The target is a bacteriocin-protection protein from Bacteroidota.

Target sequence: MEEGGMQTAGLQAIARAKAEGLWDFMEDVDNLVIPEDLAQALAGNQEARLFFEGINASSKRFVLRWIKLAKTAETRQSRIEKIVALSAEGKKLPGS

Starting minibinder: PPSRSSRILEALRDFKRIIIYLKGGDADDIEDVMDLMEAIIEQLEGDDREDAQDLLDDARAAVD

Predicted complex (target, then binder):
């Protein structure tokens, strides 16, 4: 019944970036757009949310890029959970 | 306001830091981030391209 195979998200992301220019790929991060899943995870922990909202733009962009580069939904969720846990402790990602 | 070139170099510096953070972990993720850096470098010229290449070289050396 199903037609057409699914292609891997990583291969499609690379092809799209090359065809459309890489600025569009990073535009949401540059504009500090908080994805819905991260926003929901932060809403569930007020201390984490307040910390994350208070860090500077460069530190926010580092986090958003790290989450965006996750190859699978499982890895993406794990990275979101790490950010919430660190933010609840008042800590940024190492190296940020 | 920061130029688009400045934003791209900031992203590349973040990608290098992400690669170093991932060292000893997800080798496929590291390779994917390096491939993205290479694709970005191909669209740069002059000093920006040289700076970008240095960042990729540093990332490769760090995980070697």
């Amino acid at each position: 019944m199903e037609e057409g195979g699914m292609q891997t998200a990583g291969l499609q992301a690379i092809a799209r970036a090359k065809a459309e220019g890489l600025w569009d790929f990073m535009e949401d991060v540059d504009n500090l757009v908080i994805p819905e899943d991260l926003a929901q995870a932060l809403a569930g922990n007020q201390e984490a949310r307040l910390f994350f909202e208070g860090i500077n733009a460069s530190s926010k962009r580092f986090v958003l890029r790290w989450i965006k580069l996750a190859k699978t939904a499982e890895t993406r969720q794990s990275r979101i959970e790490k950010i919430v846990a660190l933010s609840a402790e008042g800590k940024k990602l190492p190296g940020s | 306001p920061p130029s688009r070139s400045s934003r791209i170099l900031e992203a590349l510096r973040d990608f290098k830091r992400i690669i170093i953070y991932l060292k000893g972990g997800d080798a496929d993720d590291i390779e994917d981030v390096m491939d993205l850096m290479e694709a970005i470098i191909e669209q740069l010229e002059g000093d920006d391209r040289e700076d970008a290449q240095d960042l990729l070289d540093d990332a490769r050396a760090a995980v070697d």

All structures and binding effects here are a prediction model's estimates, presumably reasonable but not measured.

## Round 1: Gln43→Arg

Gln43, in the binder's second helix, only grazes target Gly21, Leu22 and Trp23. Does Gln43→Arg improve predicted affinity?

Result: Yes, predicted affinity improves, and this design becomes the current lead, on which further edits are made. Arg43 makes no lasting contact with the target in this model, so the contacts do not explain the gain.

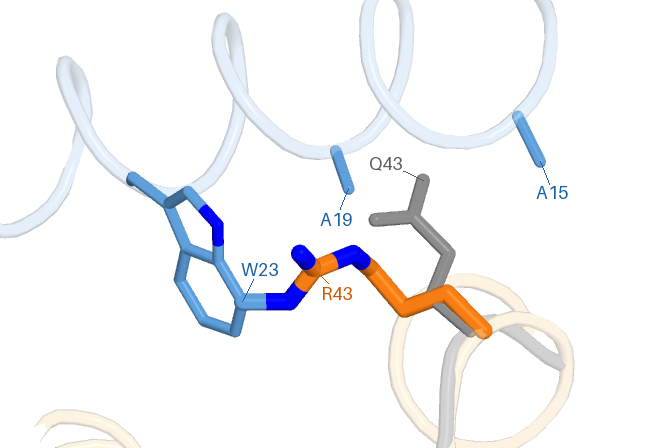
Gln43→Arg, with the old binder laid onto the new pose, shows the old side chain in gray, the new in orange, and target Ala15, Ala19 and Trp23 in blue. These views use one predicted model apiece and draw its polar contacts as dashes; a bond that most other predictions lack is treated as absent in the text.

## Round 2: Arg4→Phe + Arg17→Leu

In the binder's first helix, Arg4 rests against target Trp23, while Arg17 meets target Phe62 and hydrogen-bonds to the backbone of target Gly95. How would you characterise the predicted outcome of Arg4→Phe + Arg17→Leu?

Result: Impaired binding is predicted, and the current lead stays. Both new residues keep their aromatic partners, and binder Phe15 gains target Phe25, but leucine cannot supply the hydrogen bond. That loss may matter, though either edit could be responsible.

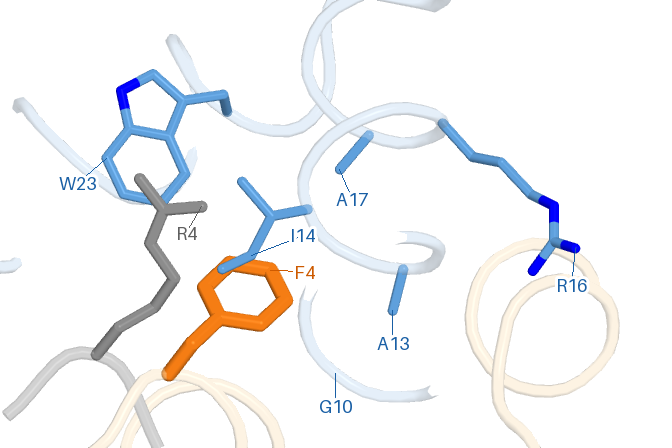
Arg4→Phe with target Ala13, Ile14, Arg16, Ala17 and Trp23.

## Round 3: Ala39→Arg

Ala39, in the binder's second helix, lightly brushes target Leu22. Would the Ala39→Arg variant be expected to bind more weakly than the current lead, or more strongly?

Result: More weakly, by prediction, so the edit is dropped. Arg39 finds no stable partner, which suggests that a long, charged side chain offers little beside this nonpolar target residue.

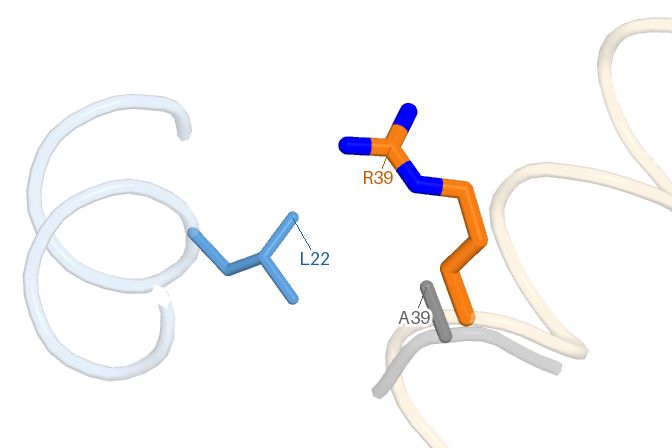
Ala39→Arg beside target Leu22.

## Round 4: Ala11→Ser

Ala11, in the binder's first helix, nestles against target Met26 and Arg65. Hypothetically, would Ala11→Ser make modelled binding worse or better?

Result: Worse in the model, so alanine stays. Ser11 still meets target Arg65 and adds a hydrogen bond to it, but loses target Met26. The new bond probably fails to repay the cost of taking a hydroxyl out of water and giving up a nonpolar contact.

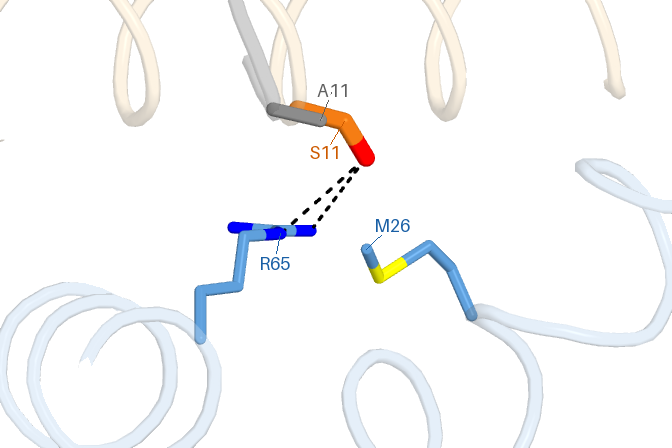
Ala11→Ser with target Met26 and Arg65.

## Round 5: Phe15→Asn

Phe15, in the binder's first helix, lies against target Met26, Arg65 and Leu69. Does Phe15→Asn cost anything in predicted binding?

Result: Yes, a great deal of predicted binding is lost, and the edit is discarded. The binder can no longer be placed reliably, so its new contacts are unknown. A small polar amide is probably a poor match for this largely hydrophobic patch.

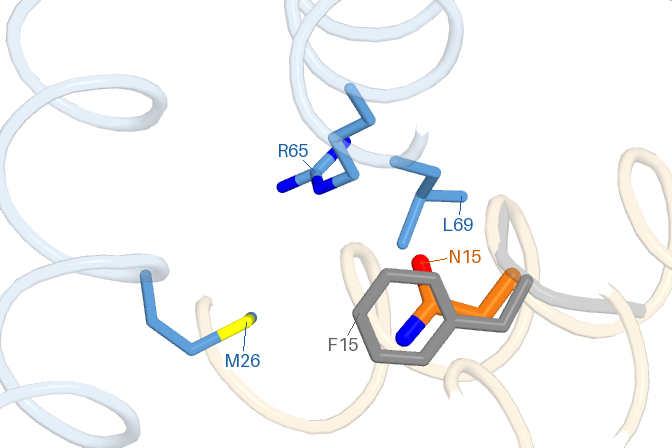
Phe15→Asn with target Met26, Arg65 and Leu69.

## Round 6: Leu36→Ala + Ala39→Leu

In the binder's second helix, Leu36 contacts target Phe25, and Ala39 skims target Leu22. Compared with the current lead, does Leu36→Ala + Ala39→Leu have improved predicted binding?

Result: No, predicted binding declines, and neither edit is kept. Ala36 only grazes target Leu22 and Leu69, while Leu39 reaches target Ala15 and Ala19. Binder Arg7 gains a salt bridge to target Asp30, and the bridge to target Lys71 passes from binder Asp32 to Asp28. Bulk at 39 may not replace bulk at 36, though the two effects cannot be separated.

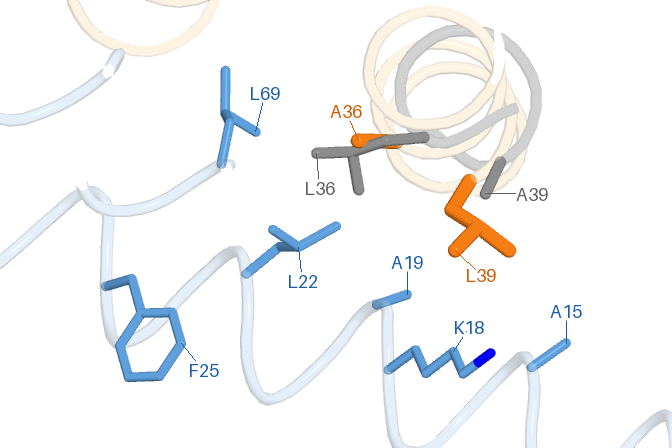
Leu36→Ala + Ala39→Leu with target Ala15, Ala19, Leu22, Phe25 and Leu69.

## Round 7: Tyr21→Met + Asp64→Ala

Tyr21, in the binder's first helix, touches target Trp66, Leu93 and Pro94. Asp64, at the binder's tail, has no regular partner. Can you tell whether Tyr21→Met + Asp64→Ala improves predicted affinity?

Result: Yes, predicted affinity improves greatly, and both edits enter the current lead. Met21 keeps target Trp66 and Leu93 and trades Pro94 for Phe62, while binder Asp29 gains a salt bridge to target Lys71. Flexible methionine may fit among these hydrophobic groups better than a rigid ring, but Asp64→Ala could also contribute.

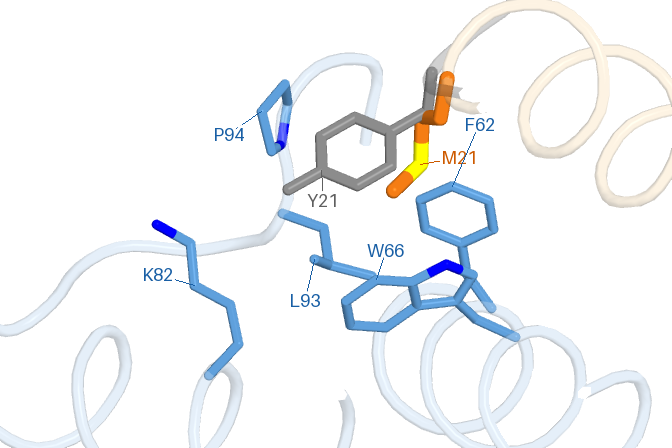
Tyr21→Met with target Phe62, Trp66, Leu93 and Pro94.

## Round 8: Met21→Ile

Binder Met21 now sits against target Phe62, Trp66 and Leu93. What binding outcome is expected of Met21→Ile?

Result: Impaired binding is expected, so methionine remains. Ile21 has the same partners, but the salt bridge from binder Asp29 to target Lys71 disappears. Hydrophobicity alone seems insufficient, and the shorter, branched isoleucine may fit less comfortably.

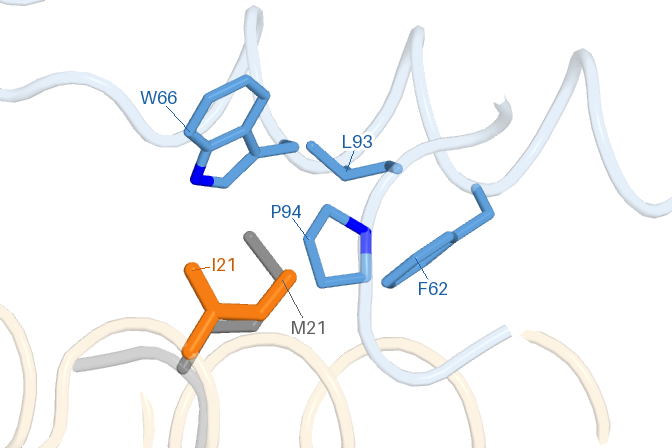
Met21→Ile with target Phe62, Trp66, Leu93 and Pro94.

## Round 9: Arg4→Tyr

Arg4, early in the binder's first helix, leans on target Trp23. Would the Arg4→Tyr variant be predicted to bind more weakly or more strongly than the current lead?

Result: Weaker binding is predicted, and the edit is set aside. Tyr4 also touches target Trp23, so the contacts offer no clear explanation. Arginine's flat, charged end may suit this position better than an aromatic ring, which would also fit Round 2.

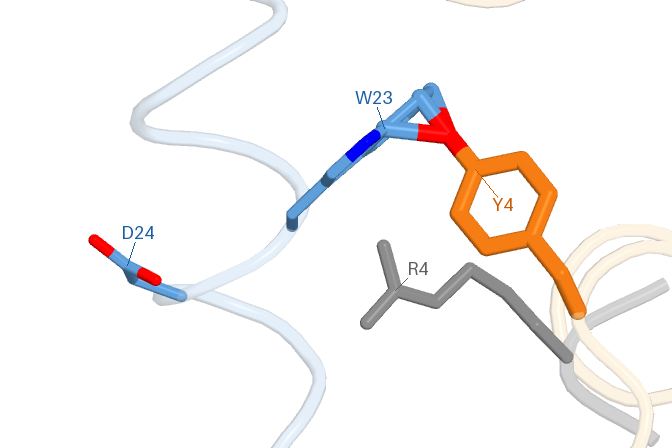
Arg4→Tyr with target Trp23 and Asp24.

## Round 10: Ile18→Phe

Ile18, in the binder's first helix, fits against target Phe62, Arg65 and Trp66. Would Ile18→Phe make computed binding worse or better?

Result: Computed binding is far worse, so isoleucine stays. Phe18 keeps those partners and adds target Leu69. The larger ring may crowd an already filled space, since touching more residues need not mean fitting better.

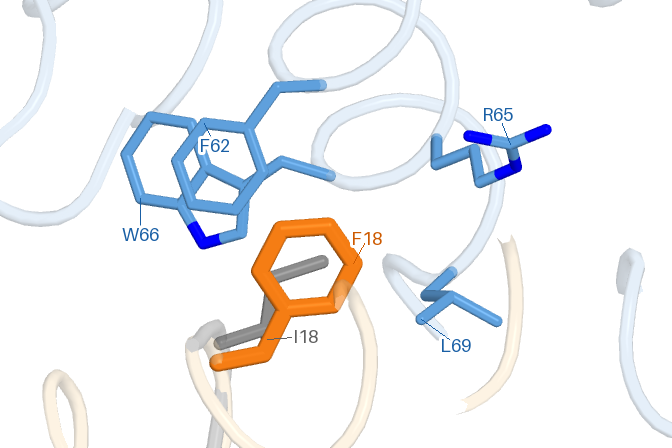
Ile18→Phe with target Phe62, Arg65, Trp66 and Leu69.

## Round 11: Phe15→Met

In the current lead, binder Phe15 contacts target Met26 and Leu69. Does Phe15→Met carry any cost in predicted binding?

Result: No, it gains predicted binding and joins the current lead. Met15 lies along target Arg65. Binder Asp32 gains a hydrogen bond to the backbone of target Ile14, binder Asp35 meets that same residue, and binder Ile40 reaches target Met26. Binder Asp32 and Val33 lose their packing against target Lys71 and Leu69, respectively. Methionine may let the second helix resettle while preserving the nonpolar character that asparagine lacks.

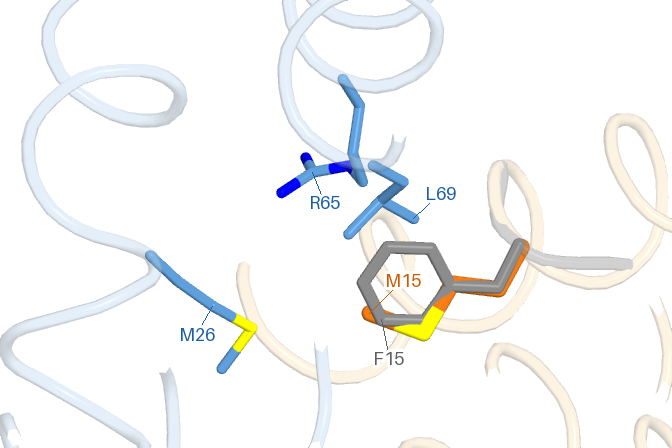
Phe15→Met with target Met26, Arg65 and Leu69.

## Round 12: Ala11→Ser + Ala39→Arg

Binder Ala11 now touches target Arg65, and binder Ala39 rests on target Leu22. Does the Ala11→Ser + Ala39→Arg version improve on the current lead's predicted binding?

Result: No, predicted binding declines sharply, and the pair is rejected. Ser11 hydrogen-bonds to target Arg65, which loses contact with binder Met15. Arg39 meets target Lys18 instead of Leu22, and the salt bridges to target Lys71 and Arg79 rearrange. Each edit is unfavorable alone in an earlier round, so both probably contribute.

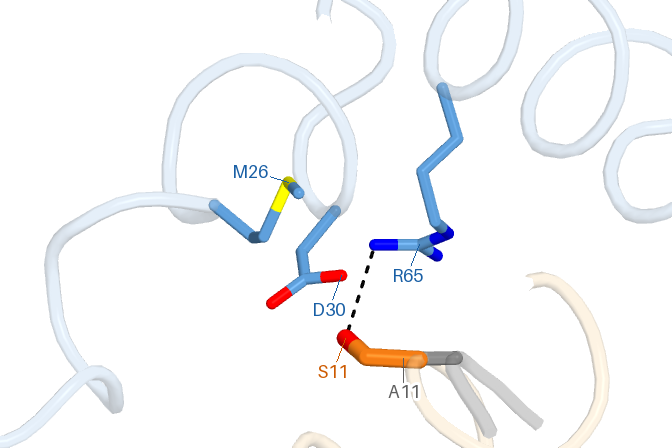
Ala11→Ser with target Met26, Asp30 and Arg65.

## Round 13: Ala11→Ser + Arg17→Met

Along the binder's first helix, Ala11 meets target Arg65 and Arg17 meets target Phe62. Does Ala11→Ser + Arg17→Met raise predicted affinity?

Result: No, predicted affinity drops, and the current lead stands. Met17 keeps target Phe62, and Ser11 again hydrogen-bonds to target Arg65, which binder Met15 no longer touches. Serine could account for the decline, leaving the effect of Met17 uncertain.

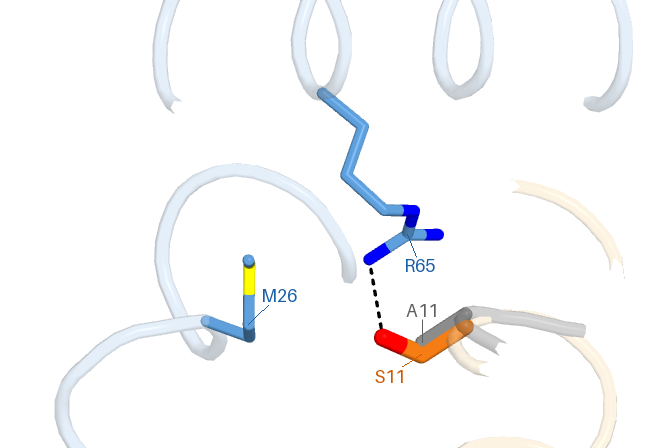
Ala11→Ser alongside target Met26 and Arg65.

## Round 14: Arg4→Lys

In the current lead, binder Arg4 has no persistent contact with the target. How would you describe the predicted outcome of Arg4→Lys?

Result: Severely impaired binding is predicted, so arginine is retained. Lys4 touches target Trp23, but binder Asp29 loses its bridge to target Lys71, and binder Asp32 loses target Gln12 and its hydrogen bond to the backbone of target Ala13. Positive charge alone appears insufficient, although the local contacts do not explain so large a loss.

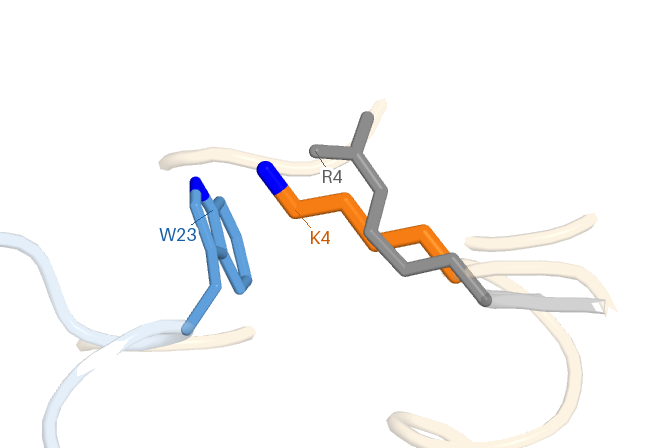
Arg4→Lys beside target Trp23.

## Round 15: Arg7→Lys

Arg7, in the binder's first helix, contacts target Asp30 and Arg61, despite sharing the latter's positive charge. Should we expect Arg7→Lys to bind more weakly than the current lead, or more strongly?

Result: More weakly, the model suggests, so the edit is dropped. Lys7 keeps only target Asp30. Binder Val33 regains target Leu69, but links to target Ile14 and Lys71 are lost. Arginine's reach may be worth more than any relief from repulsion.

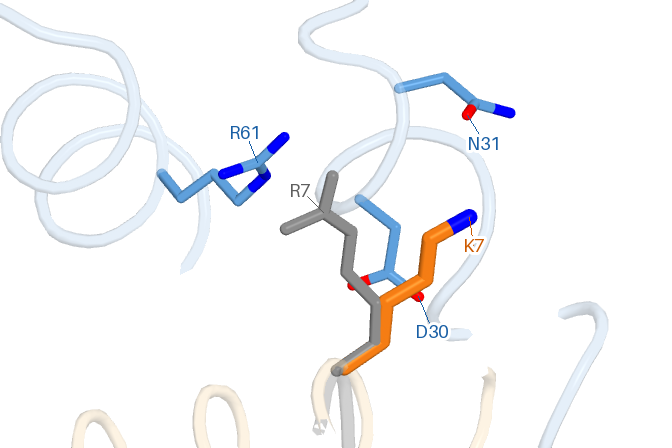
Arg7→Lys with target Asp30, Asn31 and Arg61.

## Round 16: Asp26→Asn

Asp26 lies in the loop between the binder's first two helices, without a lasting target contact. Hypothetically, would Asp26→Asn leave predicted binding worse or better?

Result: Worse, by prediction, so aspartate stays. Asn26 also lacks a partner. Binder Asp29 switches from target Lys71 to Arg79, and binder Asp32 takes up Lys71 while losing links to target Gln12 and Ala13. Removing the loop's charge may act indirectly, by shifting the second helix.

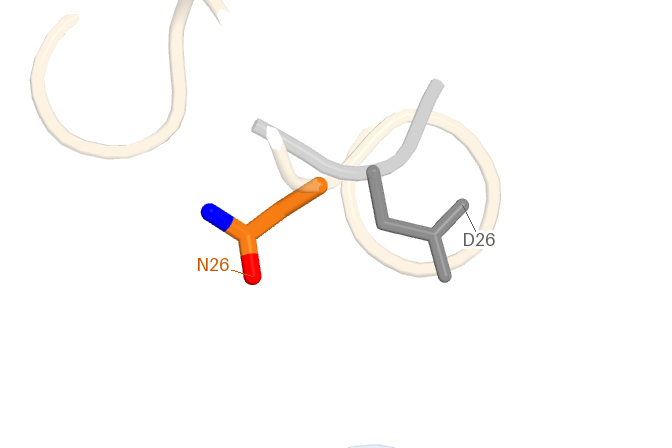
Asp26→Asn, with no target residue near enough to draw.

## Round 17: Glu10→Tyr

Glu10, in the binder's first helix, forms a salt bridge with target Arg61. Does Glu10→Tyr cost any modelled binding?

Result: Yes, much modelled binding is lost, and the edit is discarded. Tyr10 merely brushes target Arg65, and binder Met15 loses its contact there. A neutral ring cannot replace the charge pairing with target Arg61, which is the likeliest cause.

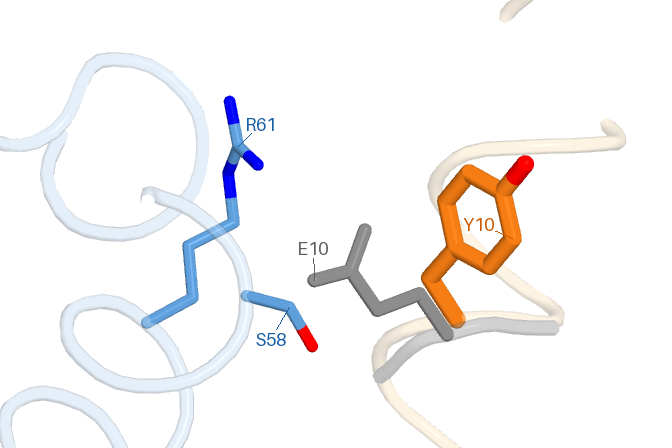
Glu10→Tyr with target Ser58 and Arg61.

## Round 18: Met21→Arg + Arg43→Lys

Binder Met21 contacts target Phe62, Trp66 and Leu93, while binder Arg43 now lies against target Leu22 and Trp23. Relative to the current lead, is predicted binding improved by Met21→Arg + Arg43→Lys?

Result: No, predicted binding declines steeply, and neither edit is kept. Arg21 hydrogen-bonds to the backbone of target Pro94 but loses target Phe62, Lys43 loses target Leu22, and binder Asp29 loses its bridge to target Lys71. Reduced nonpolar contact at either edited site could be responsible.

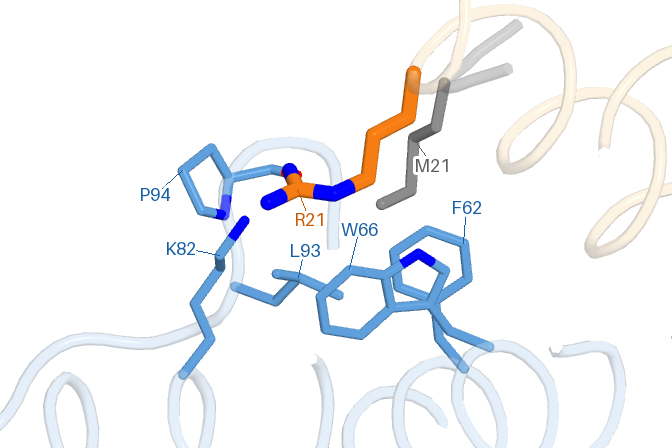
Met21→Arg with target Phe62, Trp66, Lys82, Leu93 and Pro94.

## Round 19: Leu22→Val

The binder's own Leu22, late in its first helix, just reaches target Arg79. Does Leu22→Val improve predicted affinity?

Result: No, predicted affinity drops, so leucine remains. Val22 grazes target Trp66 and Arg79. Binder Asp29 moves from target Lys71 to Arg79, and binder Asp32 and Asp35 lose their links to target Ile14. Valine is shorter and less suited to helices, so it may disturb how the binder's helices sit together.

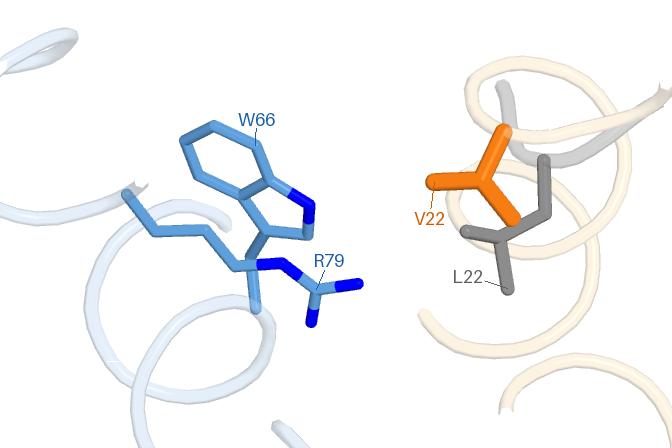
Leu22→Val with target Trp66 and Arg79.

## The final design

The best design is the one from Round 11, carrying Phe15→Met + Tyr21→Met + Gln43→Arg + Asp64→Ala. It is predicted to bind far better than the starting design, and its interface is modelled with confidence.

Final sequence: PPSRSSRILEALRDMKRIIIMLKGGDADDIEDVMDLMEAIIERLEGDDREDAQDLLDDARAAVA

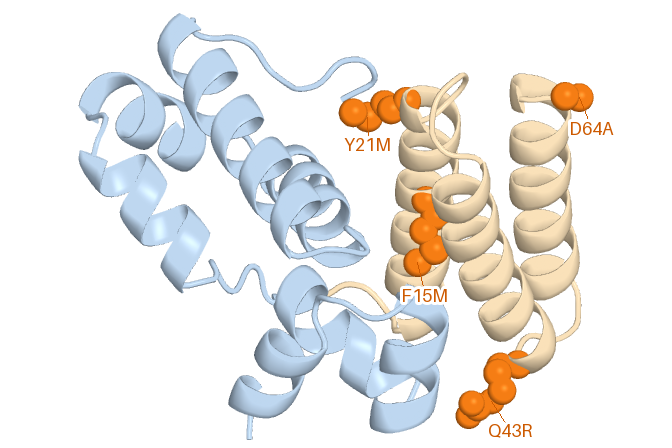
The whole final complex, with the target in pale blue, the binder in pale orange and the side chains that differ from the start as orange spheres.

## What this target wants

The predictions favor a closely fitted nonpolar face on the binder's first helix, set against target Phe62, Arg65, Trp66 and Leu93. That means small alanine at 11, isoleucine at 18 and flexible methionine at 15 and 21, although the gain with Met21 comes together with Ala64. Along the same helix, binder Glu10 and Asp14 pair with target Arg61 and Arg65, respectively, and binder Arg17 meets target Phe62. Arginine fares better than lysine at binder positions 4 and 7.

On the second helix, the favored design pairs Asp29 with target Lys71 and sets Asp32, Asp35 and Leu36 against the target stretch from Gln12 to Ile14. Binder Ala39, Ile40 and Arg43 cover target Leu22, Trp23 and Met26. Binder positions 14, 29, 32, 35 and 40 are never edited, so their roles rest on modelled contacts alone.

The predictions argue against serine at binder position 11 or asparagine at 15, aromatic rings at 4, 10 or 18, bulk at 39, and side chains that branch close to the backbone at 21 or 22. They also favor keeping the charges of binder Glu10 and Asp26, even though the latter has no direct partner on the target.